The target is the GOLD domain of mouse transmembrane emp24 domain-containing protein 5.

Target sequence: KECFYQPMPLKASLEIEYQVLDGGELDIDFHLTSPEGRTLVFEQRKSDGVHTIETEDGDYMFCFDNTFSTISEKVIFFELIL

Starting antibody Fv, numbered sequentially along each chain: VH: QVQLVQSGAEVKKPGASVKVSCKASGYTSRLQDFHWVRQAPGQGLEWMGRIHPIADYTKYAPRLQDRVTMTRDTSTSTVYMELSSLRSEDTAVYYCARQQPERSRNEEYGFYWGQGTTVTVSS VL: DVVMTQSPLSLPVTLGQPASISCKSSQSLVSSNGETRLNWFQQRPGQSPRRLIYKVSNRDSGVPDRFSGSGSGTDFTLKISRVEAEDVGVYYCMQDLGSVWTFGQGTRLEIK

Modelled complex:
């Protein structure tokens, strides 16, 4: 499980696009959490995703979680568009 | 429209190397994943490997991993496949192919093939 | 290592008649999210392949509705409801469940 933080200002745009490049069945669990700890996006066993959020002031956390997989290292490409 | 345009036919001697290019156009997504597939005369399709040019990530078919190298030039939207220590059984049409991600910014889902590059290995 | 096995390898068909091609995988192609990663390609004589069907039964853009795919798990079928002259070529199944693609041997469709 790898988590990343992106500080954002009020009323801005945060877009994340990700793609699983390698590992097992090319699947990953993804979640995005608001500065207050509220889950904004949660999706399981996906190979790609695109999510756009209008932000509040604070640190947004997004995580790529492969703990459901016992046999595969995952390779993920992602891009943030601010 | 997405287009994959490959370099021209090559004739090589055993032991030489060949480098085939595949130039992509007509797309805007940064989620790019390219594959190389070859087809010997009268035979089926054989997967050789893949490259993600933005991430600079490669994976090769185990049978070819000692002889194949895939590289890229992101400034020209071009990926390359180089096969070394050529043998007569490497005579084939070499295709590049791209499968677009289902969910991606600003792109329609699709699957595209280059026109193929004939490589002939003979004495 | 996933092995994809097609049958028949040669399929002569009368124009206007249906055709059916089988593909079997050595292991399940169902992913953890429930999707089944089986594709069908057509290669006309002298041309590059083109995808016809993805995820078992979804037709790619521009593919005529006379082409249909079905199956589950390890057993899959491509059907052509009425064969036309332009359908001559080789048909391949392919799995993309992981980062490695594996193709079947191909089924050559010919008009008799």
């Amino acid at each position: 499980k790898e988590c990343f933080y992106q500080p954002m200002p009020l009323k801005a745009s945060l877009e994340i696009e990700y793609q699983v490049l390698d590992g097992g069945e090319l699947d990953i669990d993804f979640h995005l959490t608001s500065p207050e700890g509220r889950t904004l996006v949660f999706e399981q066993r996906k190979s790609d995703g695109v999510h756009t959020i209008e932000t509040e002031d604070g640190d947004y956390m997004f995580c790529f979680d492969n703990t459901f997989s016992t046999i595969s290292e995952k390779v993920i490409f992602f891009e943030l568009i601010l | 429209q997405v287009q994959l345009v490959q370099s021209g036919a090559e004739v090589k001697k055993p032991g030489a190397s060949v480098k085939v290019s595949c130039k992509a156009s007509g797309y805007t997504s940064r989620l790019q994943d390219f594959h190389w597939v070859r087809q010997a005369p009268g035979q089926g399709l054989e997967w050789m490997g893949r490259i993600h040019p933005i991430a600079d990530y490669t994976k090769y078919a185990p049978r070819l991993q000692d002889r194949v190298t895939m590289t890229r030039d992101t400034s020209t939207s071009t990926v390359y496949m180089e096969l070394s220590s050529l043998r007569s059984e490497d005579t084939a049409v070499y295709y590049c192919a791209r499968q677009q991600p289902e969910r991606s910014r600003n792109e329609e889902y699709g699957f595209y093939w280059g026109q193929g590059t004939t490589v002939t290995v003979s004495s | 290592d996933v092995v994809m096995t097609q049958s028949p390898l040669s399929l002569p068909v009368t124009l206007g008649q249906p055709a059916s091609i089988s593909c079997k995988s050595s292991q399940s192609l169902v992913s953890s999210n429930g999707e089944t990663r089986l594709n069908w390609f057509q290669q006309r004589p002298g041309q590059s392949p083109r995808r016809l069907i993805y995820k078992v039964s979804n037709r790619d853009s521009g593919v005529p509705d006379r082409f249909s795919g079905s199956g589950s798990g390890t057993d899959f079928t491509l059907k052509i409801s009425r064969v036309e002259a332009e359908d001559v070529g080789v048909y391949y199944c392919m799995q993309d469940l992981g980062s490695v693609w594996t193709f079947g041997q191909g089924t050559r469709l010919e008009i008799k």

Every structure and every effect on binding described here comes from computation, not from experiment.

Heavy Lys59, in CDR-H2, rests against the target's Asp22 and forms a salt bridge with it. Should arginine in place of Lys59 count as a gain in binding?

No, the predicted effect is neutral, and lysine stays. Arginine keeps the salt bridge, though not the close packing, so either positive side chain seems to satisfy this aspartate.

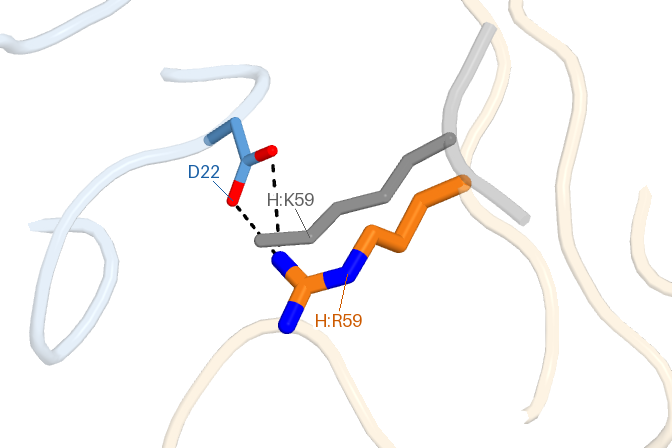
Arginine in place of heavy Lys59 beside target Asp22, with the old side chain gray, the new one orange and the target blue. Each close-up shows one of several predicted models, with close polar atoms joined by dashes; the discussion ignores those that don't recur across predictions.

Heavy Pro101, in CDR-H3, lies against target Asp48. How does glycine in place of Pro101 compare with the starting design?

It outperforms it in predicted affinity and is carried forward. Glycine makes no lasting target contact, but the loop's contacts shift: heavy Glu102 trades a backbone hydrogen bond to target Asp48 for packing, and heavy Arg103 reaches target Leu26 and Ser47. Removing proline's rigid ring may let the loop settle more comfortably.

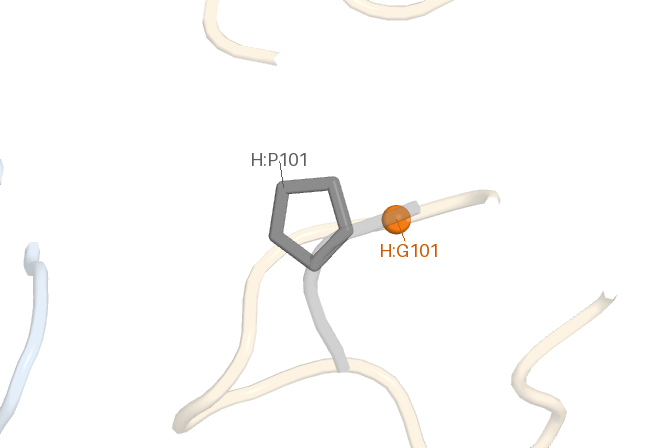
Glycine in place of heavy Pro101, with the old binder laid onto the new pose.

Heavy His52, in CDR-H2, hydrogen-bonds to target Gln19 and touches Leu21. Say we put serine in place of His52: gain, loss or no real change?

No real change is predicted, so histidine stays. The short serine only grazes those two residues. Heavy Asp33 picks up a hydrogen bond to target Gln19, and heavy Arg50 a salt bridge to target Asp22, which may compensate.

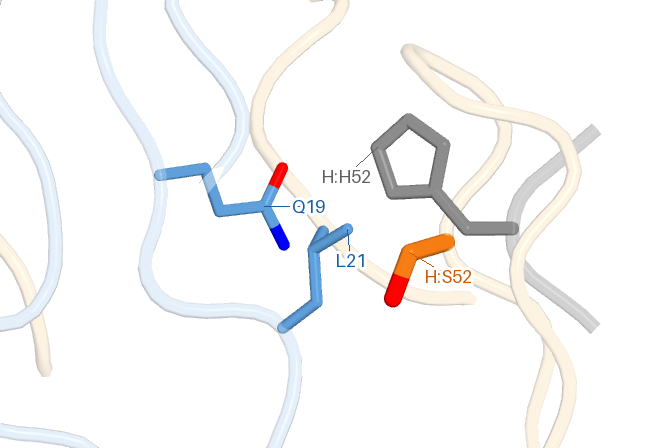
Serine in place of heavy His52, with target Gln19 and Leu21.

Heavy Ser104, in CDR-H3, touches target Lys46 and hydrogen-bonds to the backbone of Ser47. Is tyrosine in place of Ser104 better, worse or the same as the best design so far?

About the same in the model, and serine remains. Tyrosine lies against target Lys46 and Ser47 and bonds to the backbone of Glu25 instead. Exchanging one hydrogen bond for another appears to be an even trade.

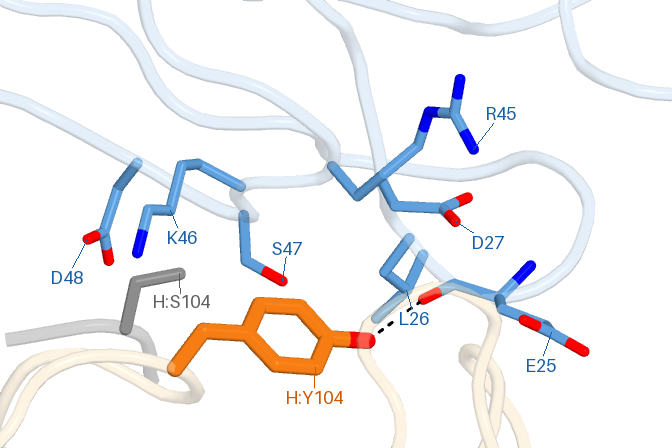
Tyrosine in place of heavy Ser104, among target residues including Glu25, Lys46 and Ser47.

Heavy Asp33, in CDR-H1, only brushes target Gln19. With phenylalanine in place of Asp33, does binding drop?

No, predicted binding climbs sharply, and this swap joins Gly101 in the best design so far. The ring settles on target Leu21, while the backbone of heavy Gln32 gains a hydrogen bond to target Gln19 and heavy His52 meets target Phe77. The likely benefit is covering a hydrophobic side chain on a target strand, perhaps helped by removing a negative charge near an acidic surface.

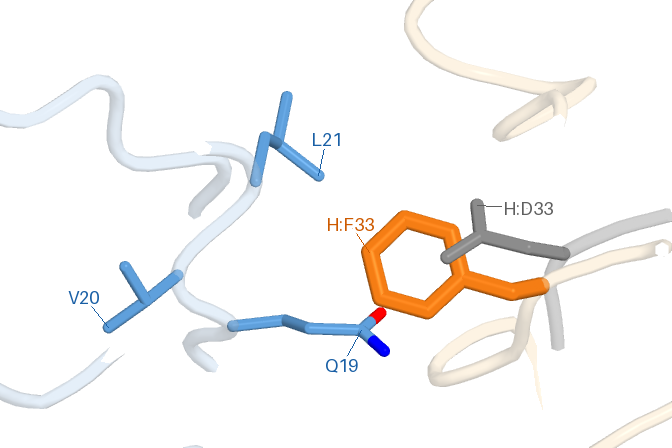
Phenylalanine in place of heavy Asp33, with target Gln19, Val20 and Leu21.

Heavy Glu107, in CDR-H3, has no consistent contact with the target. Where does glycine in place of Glu107 belong: stronger binder, weaker binder or no change?

No change is predicted, and glutamate stays. Glycine does not engage the target either, and other contacts are unaltered, suggesting that this side chain contributes little to the interface.

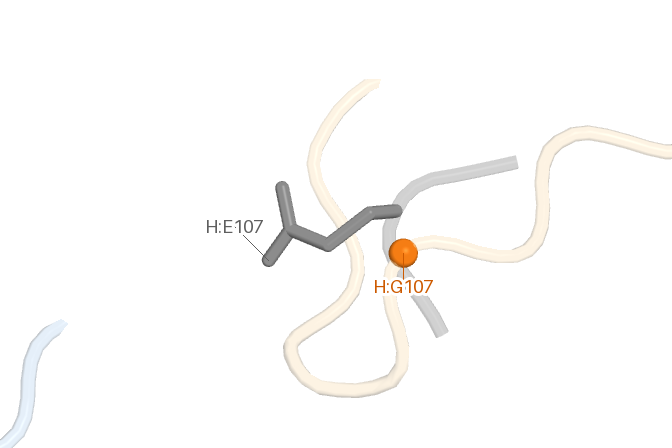
Glycine in place of heavy Glu107, with no target residue near enough to draw.

Light Gly98, in CDR-L3, skims the target loop at Gly24, Glu25 and Leu26. Should phenylalanine in place of Gly98 count as a gain in binding?

No, it loses predicted binding and is dropped. The ring finds no stable partner on the target, and heavy Arg103 loses its salt bridge to target Glu43 and its packing against Asp48. A bulky group may fit poorly here and nudge the antibody's position.

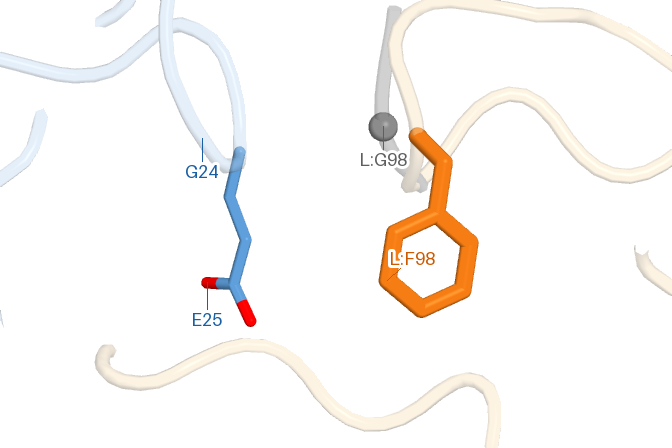
Phenylalanine in place of light Gly98, with target Gly24 and Glu25.

Heavy Arg50, in CDR-H2, hydrogen-bonds to the backbone of target Leu21. How does tryptophan in place of Arg50 compare with the best design so far?

It falls far short in predicted affinity, so arginine is retained. Tryptophan leans on Leu21, but the hydrogen bond is gone, with no contact changes elsewhere. Hydrophobic contact apparently cannot replace that bond and a positive charge near the acidic target, and the rigid ring may also crowd the site.

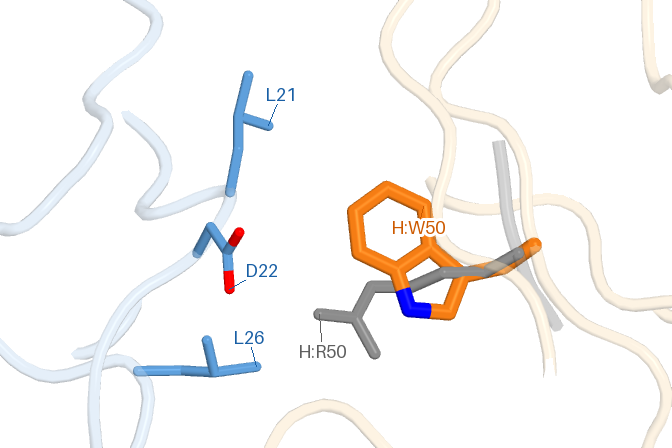
Tryptophan in place of heavy Arg50, with target Leu21, Asp22 and Leu26.

Heavy Ile54, in CDR-H2, sits against target Phe77. Say we put valine in place of Ile54: gain, loss or no real change?

No real change in computed binding, and isoleucine stays. Valine is one carbon smaller yet still reaches Phe77, so either branched hydrophobic side chain seems sufficient for this aromatic ring.

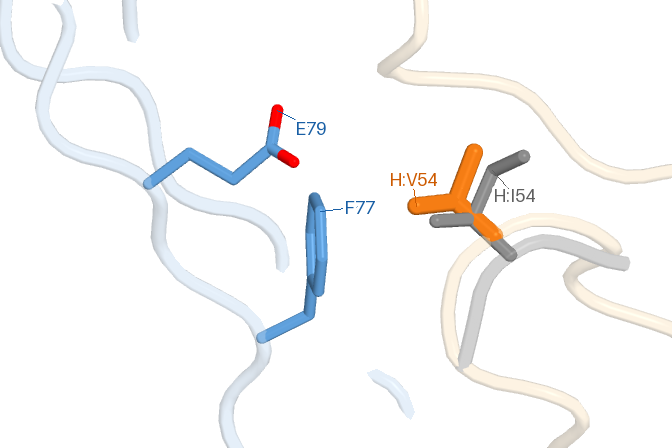
Valine in place of heavy Ile54, with target Phe77 and Glu79.

Light Gly98 still lies at the fringe of target Gly24, Glu25 and Leu26. Is threonine in place of Gly98 better, worse or the same for binding?

The same, by prediction, and glycine remains. Threonine makes only glancing contact with Gly24. It is probably small enough to fit where phenylalanine does not, but it adds no firm interaction.

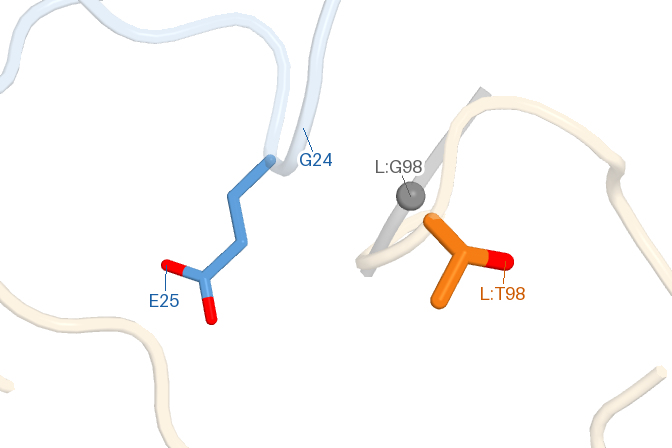
Threonine in place of light Gly98, with target Gly24 and Glu25.

Heavy Arg103, in CDR-H3, forms a salt bridge with target Glu43 and sits near the like-charged Lys46. It also touches target Asp48 and hydrogen-bonds to it through its own backbone. With glycine in place of Arg103, does binding drop?

No, modelled binding holds steady, and the swap is not kept. The backbone bond to Asp48 survives, since it needs no side chain. Losing the salt bridge may be offset by relief from the repulsion with Lys46.

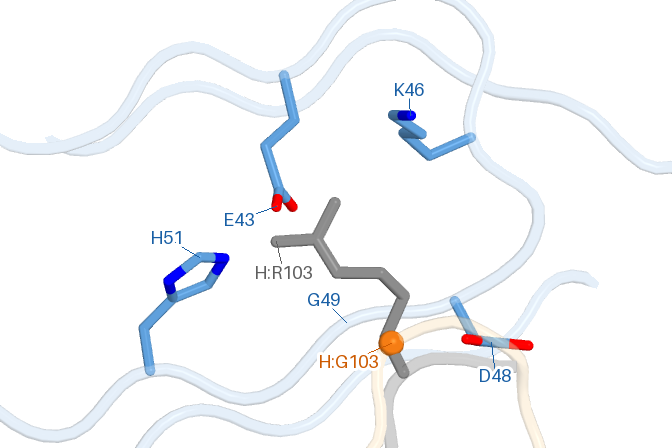
Glycine in place of heavy Arg103, among target residues including Glu43, Lys46 and Asp48.

Heavy Arg105, in CDR-H3, makes salt bridges with target Glu15 and Glu17. Where does glutamine in place of Arg105 belong: stronger binder, weaker binder or no change?

No change, as computed, so arginine stays. Glutamine gives up the bridges and rests on target Val50, while heavy Leu31 shifts its contacts toward target Asp48 and Val50. The bridges may be worth little overall, as is common for charge pairs exposed to water.

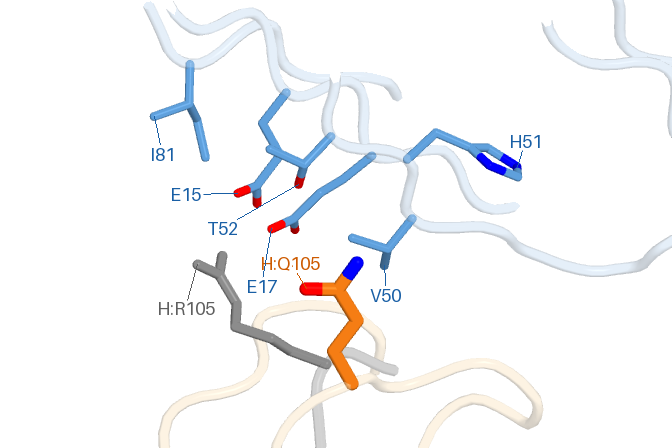
Glutamine in place of heavy Arg105, among target residues including Glu15, Glu17 and Val50.

Light Leu97, in CDR-L3, lies alongside target Glu25. Should lysine in place of Leu97 count as a gain in binding?

No, the prediction is neutral, and leucine remains. Lysine keeps the packing and adds a salt bridge to Glu25. The cost of drawing both charges partly out of water may cancel their attraction.

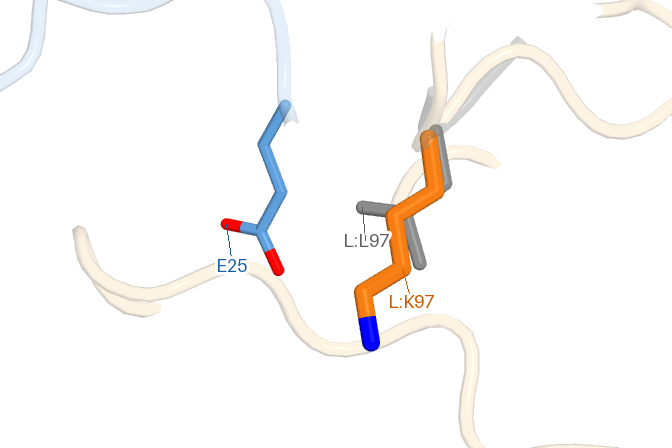
Lysine in place of light Leu97, with target Glu25.

Light Ser31, in CDR-L1, scarcely reaches target Glu25. How does arginine in place of Ser31 compare with the best design so far?

It comes out slightly ahead in predicted affinity and is carried forward with heavy Phe33 and Gly101. Arginine lies along target Glu25, hydrogen-bonds to that residue's backbone and also bonds to target Ser47. No salt bridge appears, so the small gain probably comes from a longer side chain bringing hydrogen-bond donors to two target loops.

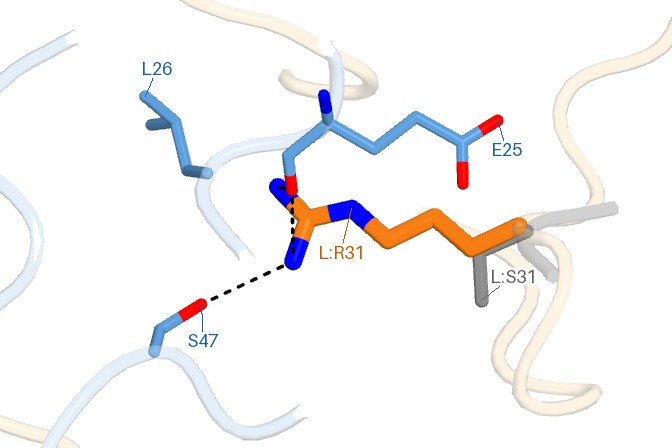
Arginine in place of light Ser31, with target Glu25, Leu26 and Ser47.

Light Gly98 continues to graze target Gly24, Glu25 and Leu26. Is serine in place of Gly98 better, worse or the same as the best design so far?

The same in the model, so glycine stays. Serine only brushes Gly24 and Leu26. Light Ser99 gains contact with target Leu26, while light Asn33 loses its packing against target Arg45. As with threonine, a small side chain seems tolerated without benefit.

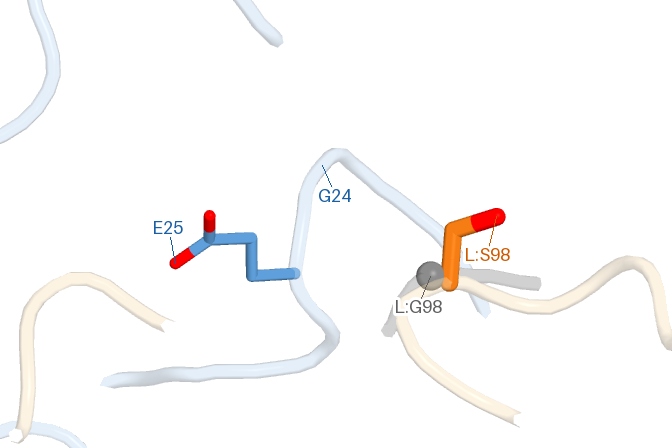
Serine in place of light Gly98, with target Gly24 and Glu25.

Heavy Leu31, in CDR-H1, nestles among target Glu17, Gln19, Val50 and Phe77. Is glutamine in place of Leu31 better, worse or the same for binding?

Far worse, by prediction, and leucine is retained. Glutamine keeps most of that packing and adds hydrogen bonds with target Glu17 and Gln19, but loses Val50. Heavy Gln32 and Phe33 also lose their contacts with target Gln19. A polar amide probably suits this partly hydrophobic spot poorly and unsettles its neighbours.

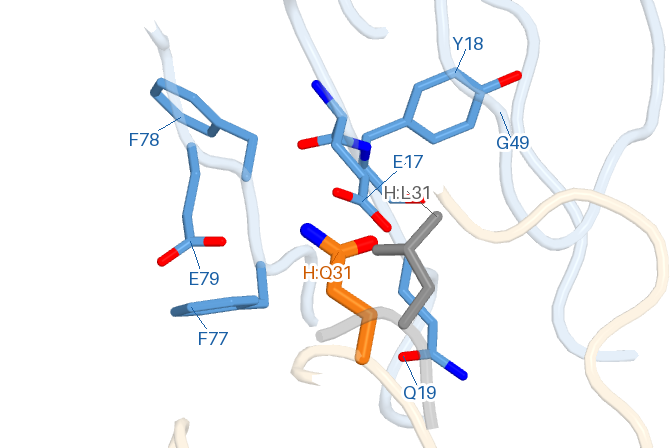
Glutamine in place of heavy Leu31, among target residues including Glu17, Tyr18, Gln19 and Phe77.

Which design is best overall?

It has phenylalanine in place of heavy Asp33, glycine in place of heavy Pro101 and arginine in place of light Ser31. It is predicted to bind far better than the starting design, and its interface is modelled with confidence.

Final sequence: VH: QVQLVQSGAEVKKPGASVKVSCKASGYTSRLQFFHWVRQAPGQGLEWMGRIHPIADYTKYAPRLQDRVTMTRDTSTSTVYMELSSLRSEDTAVYYCARQQGERSRNEEYGFYWGQGTTVTVSS VL: DVVMTQSPLSLPVTLGQPASISCKSSQSLVRSNGETRLNWFQQRPGQSPRRLIYKVSNRDSGVPDRFSGSGSGTDFTLKISRVEAEDVGVYYCMQDLGSVWTFGQGTRLEIK

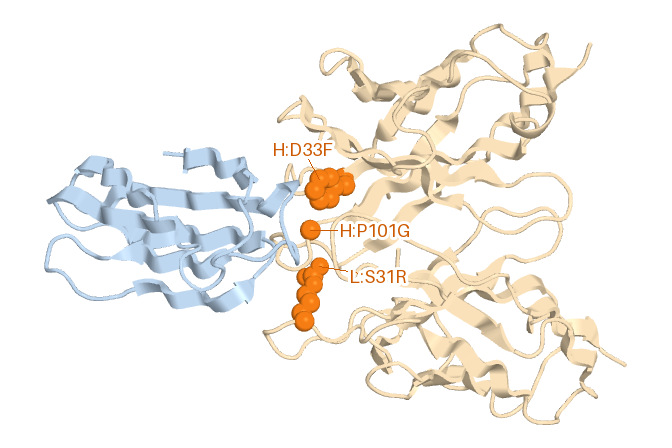
The whole final complex, with the target pale blue, the binder pale orange and the side chains that differ from the start as orange spheres.

What does this target want from a binder?

The predictions favor hydrophobic cover for the target strands around Gln19, Leu21 and Phe77, with leucine at heavy 31, an aromatic ring at heavy 33 and a branched hydrophobic residue at heavy 54. They also favor arginines that reach the target's backbone, strongly at heavy 50, where only tryptophan is compared, and slightly at light 31. Flexible glycine is preferred to proline at heavy 101, and either lysine or arginine serves at heavy 59, opposite target Asp22.

Although the site is acidic, adding a salt bridge at light 97 or removing those at heavy 103 or 105 makes little predicted difference. The swaps to avoid, in these predictions, are a polar amide at heavy 31, tryptophan at heavy 50 and a bulky ring at light 98, where small residues fit best.